User: The target is a TonB C-terminal domain-containing protein from Sphingomonadales, possibly just one domain of it, and the binder is a nanobody.

Target: MSRLAALLLMTGGFTAPAPPPQQTATIDWSSLPDLPYRAPPRLSRDMHDFAFREARSRSCPIADPNSGQWRMQVDIAVLVDGSGVVRVAVPRAIDCPTVEQYAAGLATAFAQNNLLPRESRTPQWYRTSLSFAWPQ

Starting nanobody: QVQLAESGGGLVQPGGSLRLSCSASGGISSFIFMGWYRQAPGKQRELVASIFIVLGDKTNYADSVKGRFTISRDNVEKRVYLEMNNLKPEDTAVYYCNALDISGEYWGQGTQVTVSS

Folding the sequences together gives this model.
Amino acid sequence: MSRLAALLLMTGGFTAPAPPPQQTATIDWSSLPDLPYRAPPRLSRDMHDFAFREARSRSCPIADPNSGQWRMQVDIAVLVDGSGVVRVAVPRAIDCPTVEQYAAGLATAFAQNNLLPRESRTPQWYRTSLSFAWPQ
Amino acid sequence: QVQLAESGGGLVQPGGSLRLSCSASGGISSFIFMGWYRQAPGKQRELVASIFIVLGDKTNYADSVKGRFTISRDNVEKRVYLEMNNLKPEDTAVYYCNALDISGEYWGQGTQVTVSS
Repeated sequence: MSRLAALLLMTGGFTAPAPPPQQTATIDWSSLPDLPYRAPPRLSRDMHDFAFREARSRSCPIADPNSGQWRMQVDIAVLVDGSGVVRVAVPRAIDCPTVEQYAAGLATAFAQNNLLPRESRTPQWYRTSLSFAWPQ
Repeated sequence: QVQLAESGGGLVQPGGSLRLSCSASGGISSFIFMGWYRQAPGKQRELVASIFIVLGDKTNYADSVKGRFTISRDNVEKRVYLEMNNLKPEDTAVYYCNALDISGEYWGQGTQVTVSS
């Protein structure tokens, strides 16, 4: 009685939060749970090469020039609906828009049919990260 | 294996227009990224325009072509287009179609664009 009544009250009083595409600057990155991949993605050599090529052509900031290796990590917030589909992917700004967008696209593609079952049927925000490095 | 094919290059006068087309043998809906690069003689290849298909067709342009070039796609025709307006002699180059999916990166053979009076 209490659990069913509580669920009805919670579902009747609240709708799932709308994804806030215009609120990308307000994401609390530290609070997001990790995206639960079924199979952890691996970046291919071609993916690293593309990210480096675009970062170099756009003169994006270099995270670690002392090692002789270019590196760039992109955090991506992803909104996953109750059926496991990524509806929104928002890269964290790192002053390299092309690599940011590429990482968001990769995260969306890696998540496709590749998420562990989740308990909630409401849309939920997760975090994932992709780290590019060159040379490989 | 994915194969990309470009068409629509040619000779045009300054101020003219061309429309490049790129087809993909397996369609374009699975690509993360498609883009147009160009390479003039003696210069490095550069990204001109791109579309991130997985992100709802987010587009990007090089500063040198912003406002003159438009990238678009058509899933039914399995094509990506580059509409080039107000062409200038510095747009003269071989233009290459590029695409990426989870499996790899693909390039077309290139199409020549020459802007000359």

Where does the nanobody sit?

Model: On a mostly helical surface. The target offers hydrophobic M47, F50, Y102, L106, A109 and F110, along with polar D46, R53, E54 and Q101. Numbering is sequential along each chain, with no antibody scheme. All structures and changes in binding here are predictions, not measurements.

User: What does I102W do in the nanobody's CDR3?

Model: Predicted affinity falls sharply. I102 rests against the target's M47, A109 and F110, whereas the mutant has no reliable pose. Tryptophan is probably too bulky for that space.

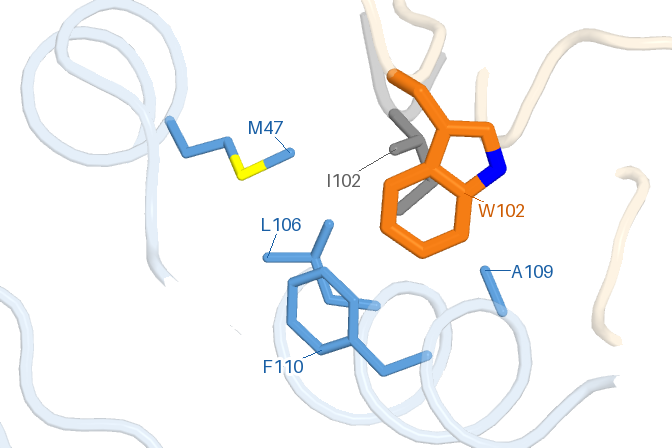
I102W beside target M47, L106, A109 and F110, with the old side chain gray, the new one orange and target residues blue. Here and below, any dashes link polar atoms that lie close in one sampled model; only those that persist from model to model count as bonds in the text.

User: And L55R, in CDR2?

Model: It comes out far behind in the prediction. L55 lies on the target's Q101, A104 and G105, and with arginine the complex cannot be placed confidently. That largely nonpolar surface likely offers little to a charge.

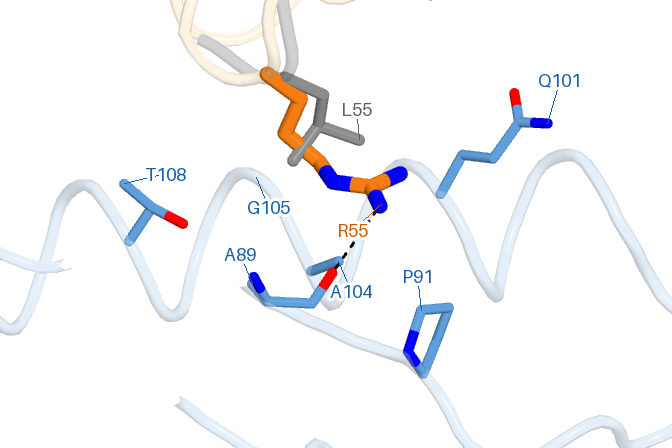
L55R with target residues including Q101, A104 and G105.

User: What about I102L with G104A, both in CDR3?

Model: Predicted binding is essentially unchanged, so the parent sequence stays. Leucine meets the same target residues as isoleucine, M47, A109 and F110, and alanine only grazes target D46, as glycine does. The nanobody's I32 loses contact with target Y102, but the pair seems tolerated.

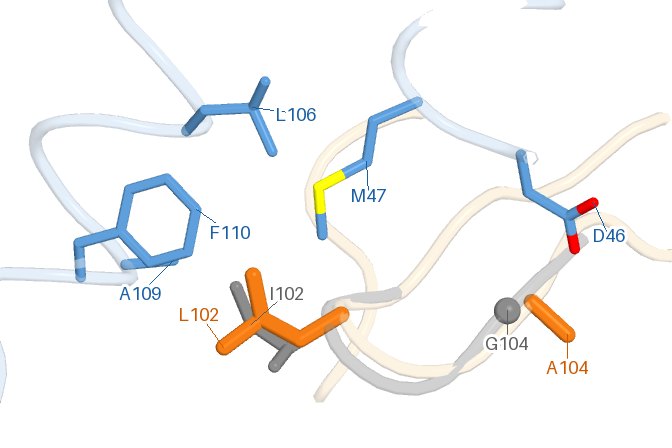
I102L and G104A with target D46, M47, L106, A109 and F110.

User: How does I32R in CDR1 fare with F52L in CDR2?

Model: This mutant is far inferior by the score, and its pose is uncertain. In the parent sequence, I32 nestles among target Y102, G105, L106 and A109, while F52 lies against Q101 and Y102. Burying a charge or losing an aromatic ring could each be responsible.

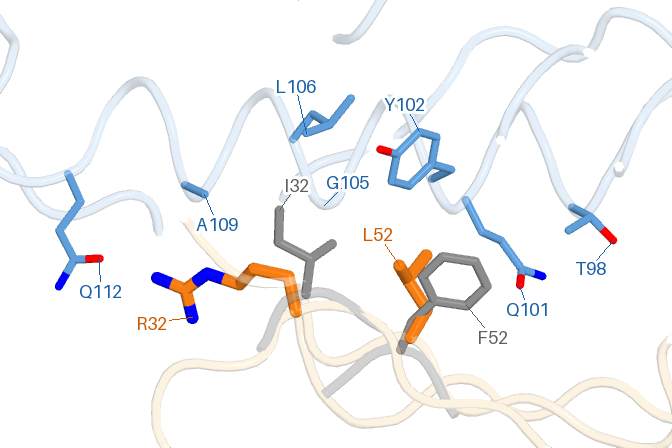
I32R and F52L, laid onto the parent sequence's pose, with target residues including Q101, Y102 and L106.

User: What if the only substitution is I32L?

Model: Predicted binding is greatly reduced, and no dependable pose emerges. Leucine matches isoleucine in size and hydrophobicity but branches farther from the backbone. The fit against target Y102, G105, L106 and A109 may therefore depend on shape.

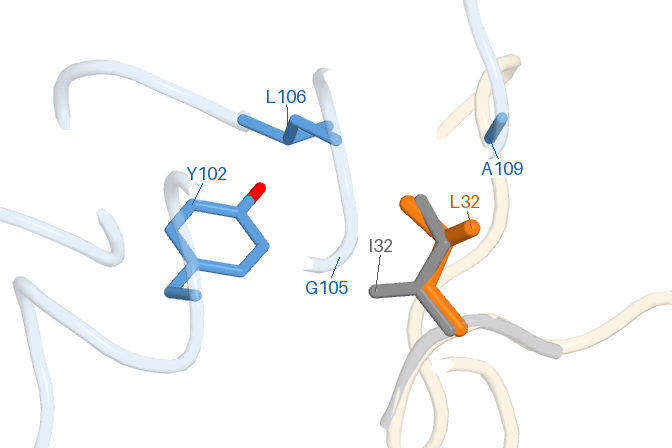
I32L, laid onto the parent sequence's pose, with target Y102, G105, L106 and A109.

User: And F33V in CDR1 with E105T in CDR3?

Model: The pair falls far behind in the prediction, without a trustworthy pose. F33 leans on target F50, while E105 forms a salt bridge with target R53 and a backbone hydrogen bond to D46. Valine removes the ring and threonine the charge, and either loss could matter.

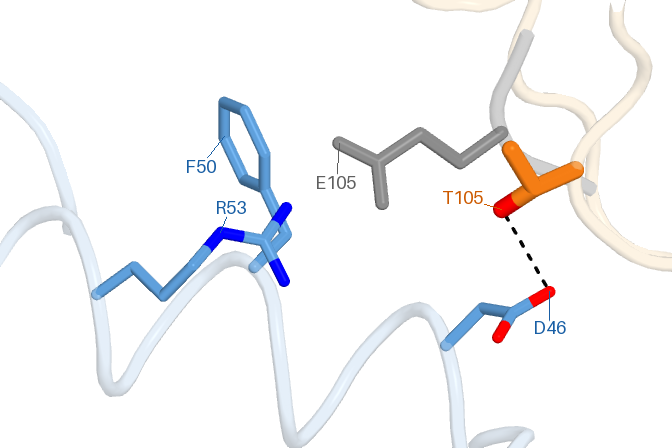
E105T with target D46, F50 and R53.

User: What happens with F52N?

Model: Predicted affinity drops steeply, and the binding position becomes unclear. Small, polar asparagine presumably cannot replace phenylalanine's broad face against target Q101 and Y102.

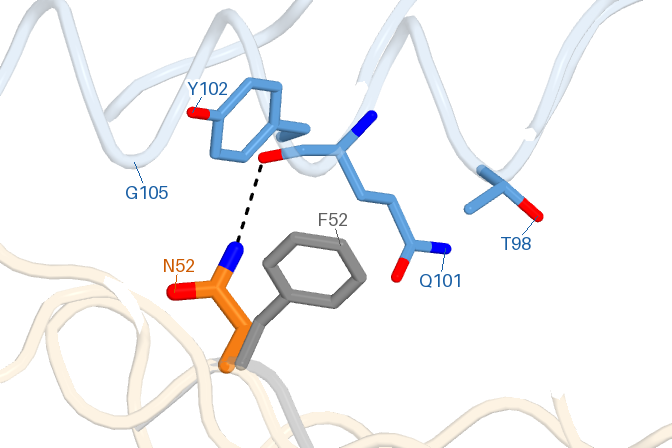
F52N with target T98, Q101, Y102 and G105.

User: How about V54L in CDR2 with I102L?

Model: Predicted binding is greatly improved, and this mutant becomes the parent sequence. V54 touches target G105 and T108, while the longer L54 reaches T108 and A109. L102 keeps its contacts with M47, A109 and F110. Better coverage of the helix by L54 is plausible, since I102L with G104A changes little, but neither substitution is tested alone.

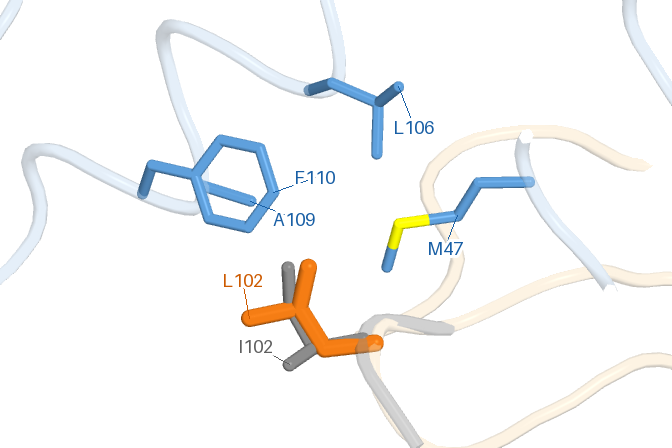
I102L with target M47, L106, A109 and F110.

User: What does K58F do in CDR2?

Model: By the score it is far inferior to the new parent sequence. Both side chains touch target Q101, but their neighbors shift. The nanobody's F52 gains target T98, L55 trades G105 for A89, and framework N60 loses its hydrogen bond to Q101. The ring may unsettle the loop's seating.

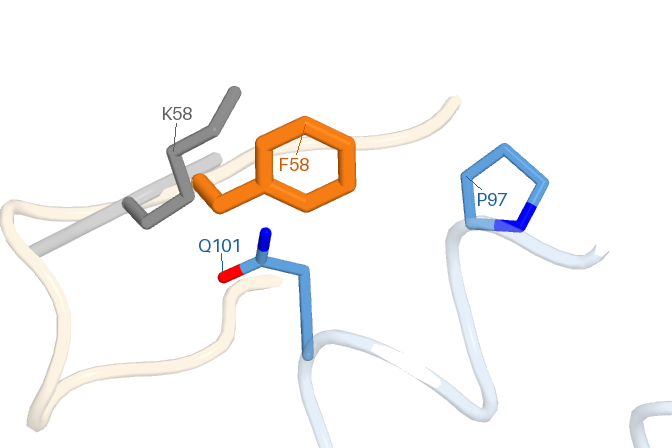
K58F with target P97 and Q101.

User: And L54A with K58Y?

Model: This mutant comes out behind in the prediction. A54 gives up target T108 and A109 and merely brushes Q101, A104 and G105. Y58 adds target P97 to its Q101 contact, F52 gains T98, and L55 leaves its helix patch for R87 and V88. CDR2 appears displaced, though either substitution could cause that.

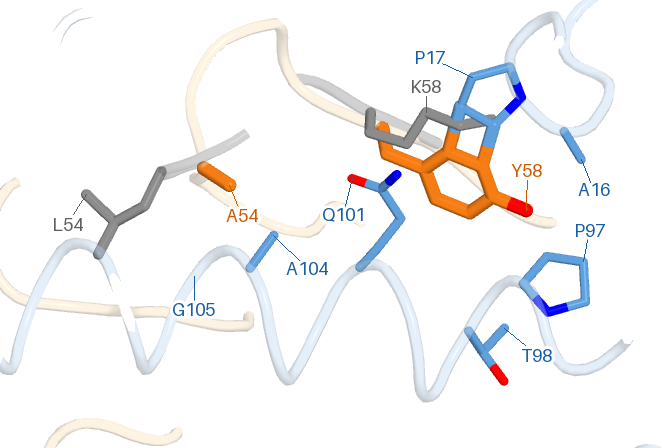
L54A and K58Y with target residues including P97, Q101, A104 and G105.

User: What about I32D with F52W?

Model: Predicted binding is severely reduced, with no credible pose. Aspartate puts a charge where I32 meets target L106 and A109, and tryptophan may crowd target Q101 and Y102, where F52 fits. Their effects cannot be separated.

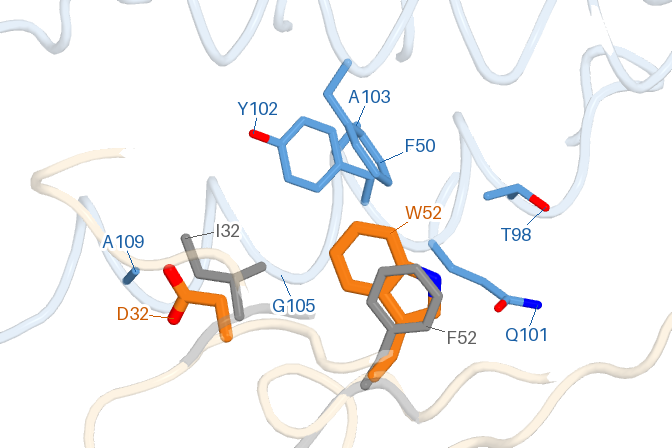
I32D and F52W, laid onto the parent sequence's pose, with target residues including Q101, Y102 and A109.

User: How does L100W do in CDR3?

Model: It lands far behind in the prediction. L100 sits against the target's aromatic F50 and Y102, but the mutant cannot be positioned reliably. There is probably too little room for tryptophan's rigid double ring.

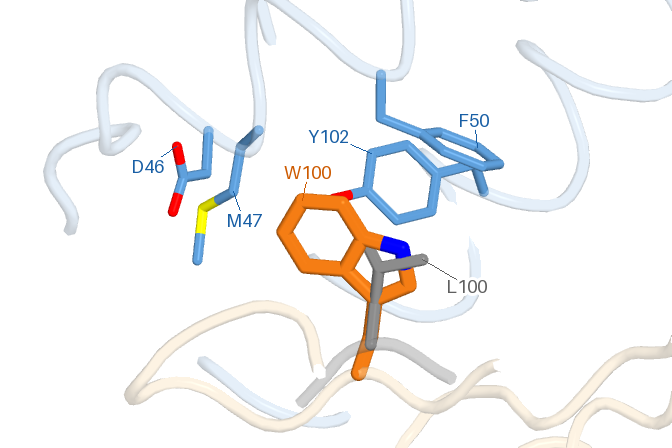
L100W with target D46, M47, F50 and Y102.

User: And L54T with L102P?

Model: Predicted affinity falls a long way, and the pose is unresolved. Threonine is shorter and more polar than the leucine covering target T108 and A109. Proline could bend CDR3 away from target M47, A109 and F110. Either might explain the result.

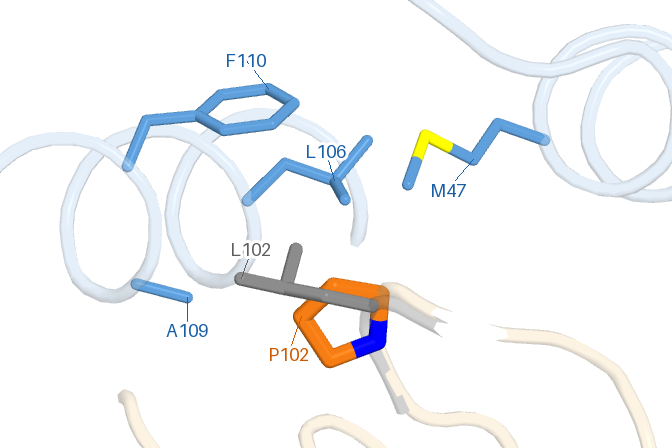
L102P, laid onto the parent sequence's pose, with target M47, L106, A109 and F110.

User: What does I53P do in CDR2?

Model: It is far superior by the score and is carried forward into the parent sequence. Neither isoleucine nor proline touches the target steadily, so contacts do not explain the gain. Proline restricts the backbone and might hold the neighboring F52, L54 and L55 in a favorable shape.

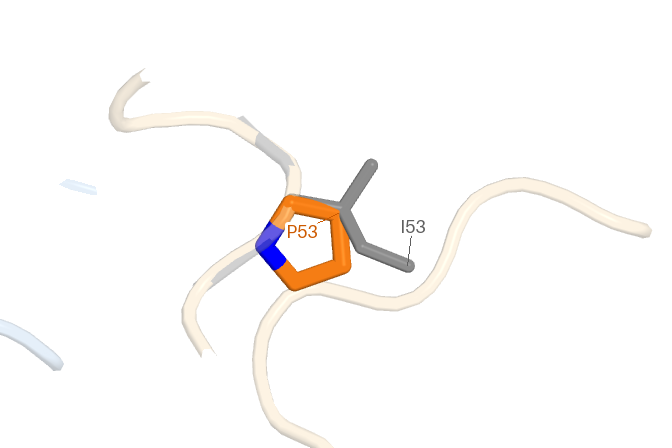
I53P, with no target residue close enough to be drawn.

User: And L100M?

Model: Predicted binding is reduced, so L100 stays. Methionine retains target F50 and Y102 and also reaches D46 and M47, so the extra contacts do not account for the decline. Compact, branched leucine may simply fit better than a flexible chain.

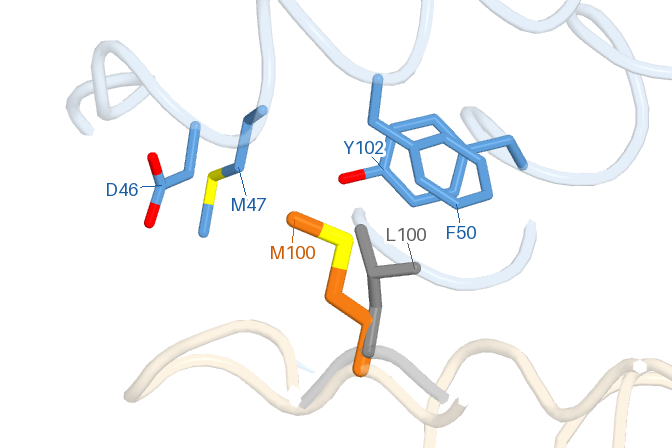
L100M with target D46, M47, F50 and Y102.

User: Which design is best overall?

Model: The one carrying I53P, V54L and I102L. It comes out far ahead of the start in the prediction, with a confidently modelled interface.

Final nanobody: QVQLAESGGGLVQPGGSLRLSCSASGGISSFIFMGWYRQAPGKQRELVASIFPLLGDKTNYADSVKGRFTISRDNVEKRVYLEMNNLKPEDTAVYYCNALDLSGEYWGQGTQVTVSS

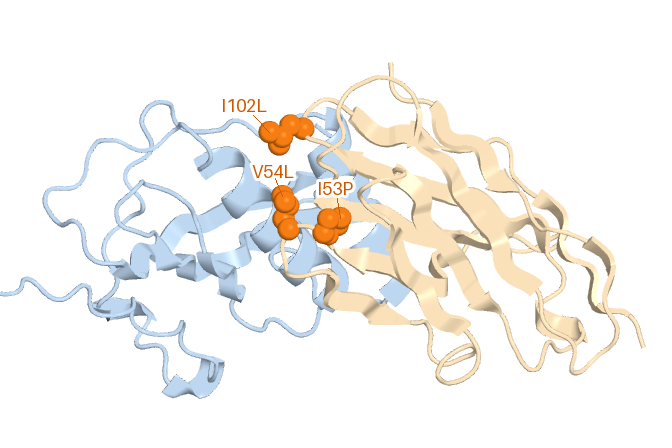
The whole final complex, with the target pale blue, the nanobody pale orange and side chains that differ from the start as orange spheres.

User: So what does this target want from a binder?

Model: The predictions favor closely fitted hydrophobic side chains over the target's helices. On the nanobody, that means isoleucine at 32, phenylalanine at 52 and leucines at 54 and 55, covering the helix from target Q101 to A109. F33 and L100 meet target F50, and leucine or isoleucine at 102 meets A109 and F110. Proline is favored at 53, perhaps to shape CDR2.

The best model also keeps its polar partners: nanobody E105 pairs with target R53, framework Y37 hydrogen-bonds to R53 and E54, and N60 and K58 meet Q101.

The predictions disfavor tryptophan at 100 or 102, methionine at 100, arginine at 55, asparagine at 52, phenylalanine at 58 and even leucine at 32. Charges at 32, small residues at 54 and proline at 102 also look unfavorable, though that evidence comes only from paired substitutions.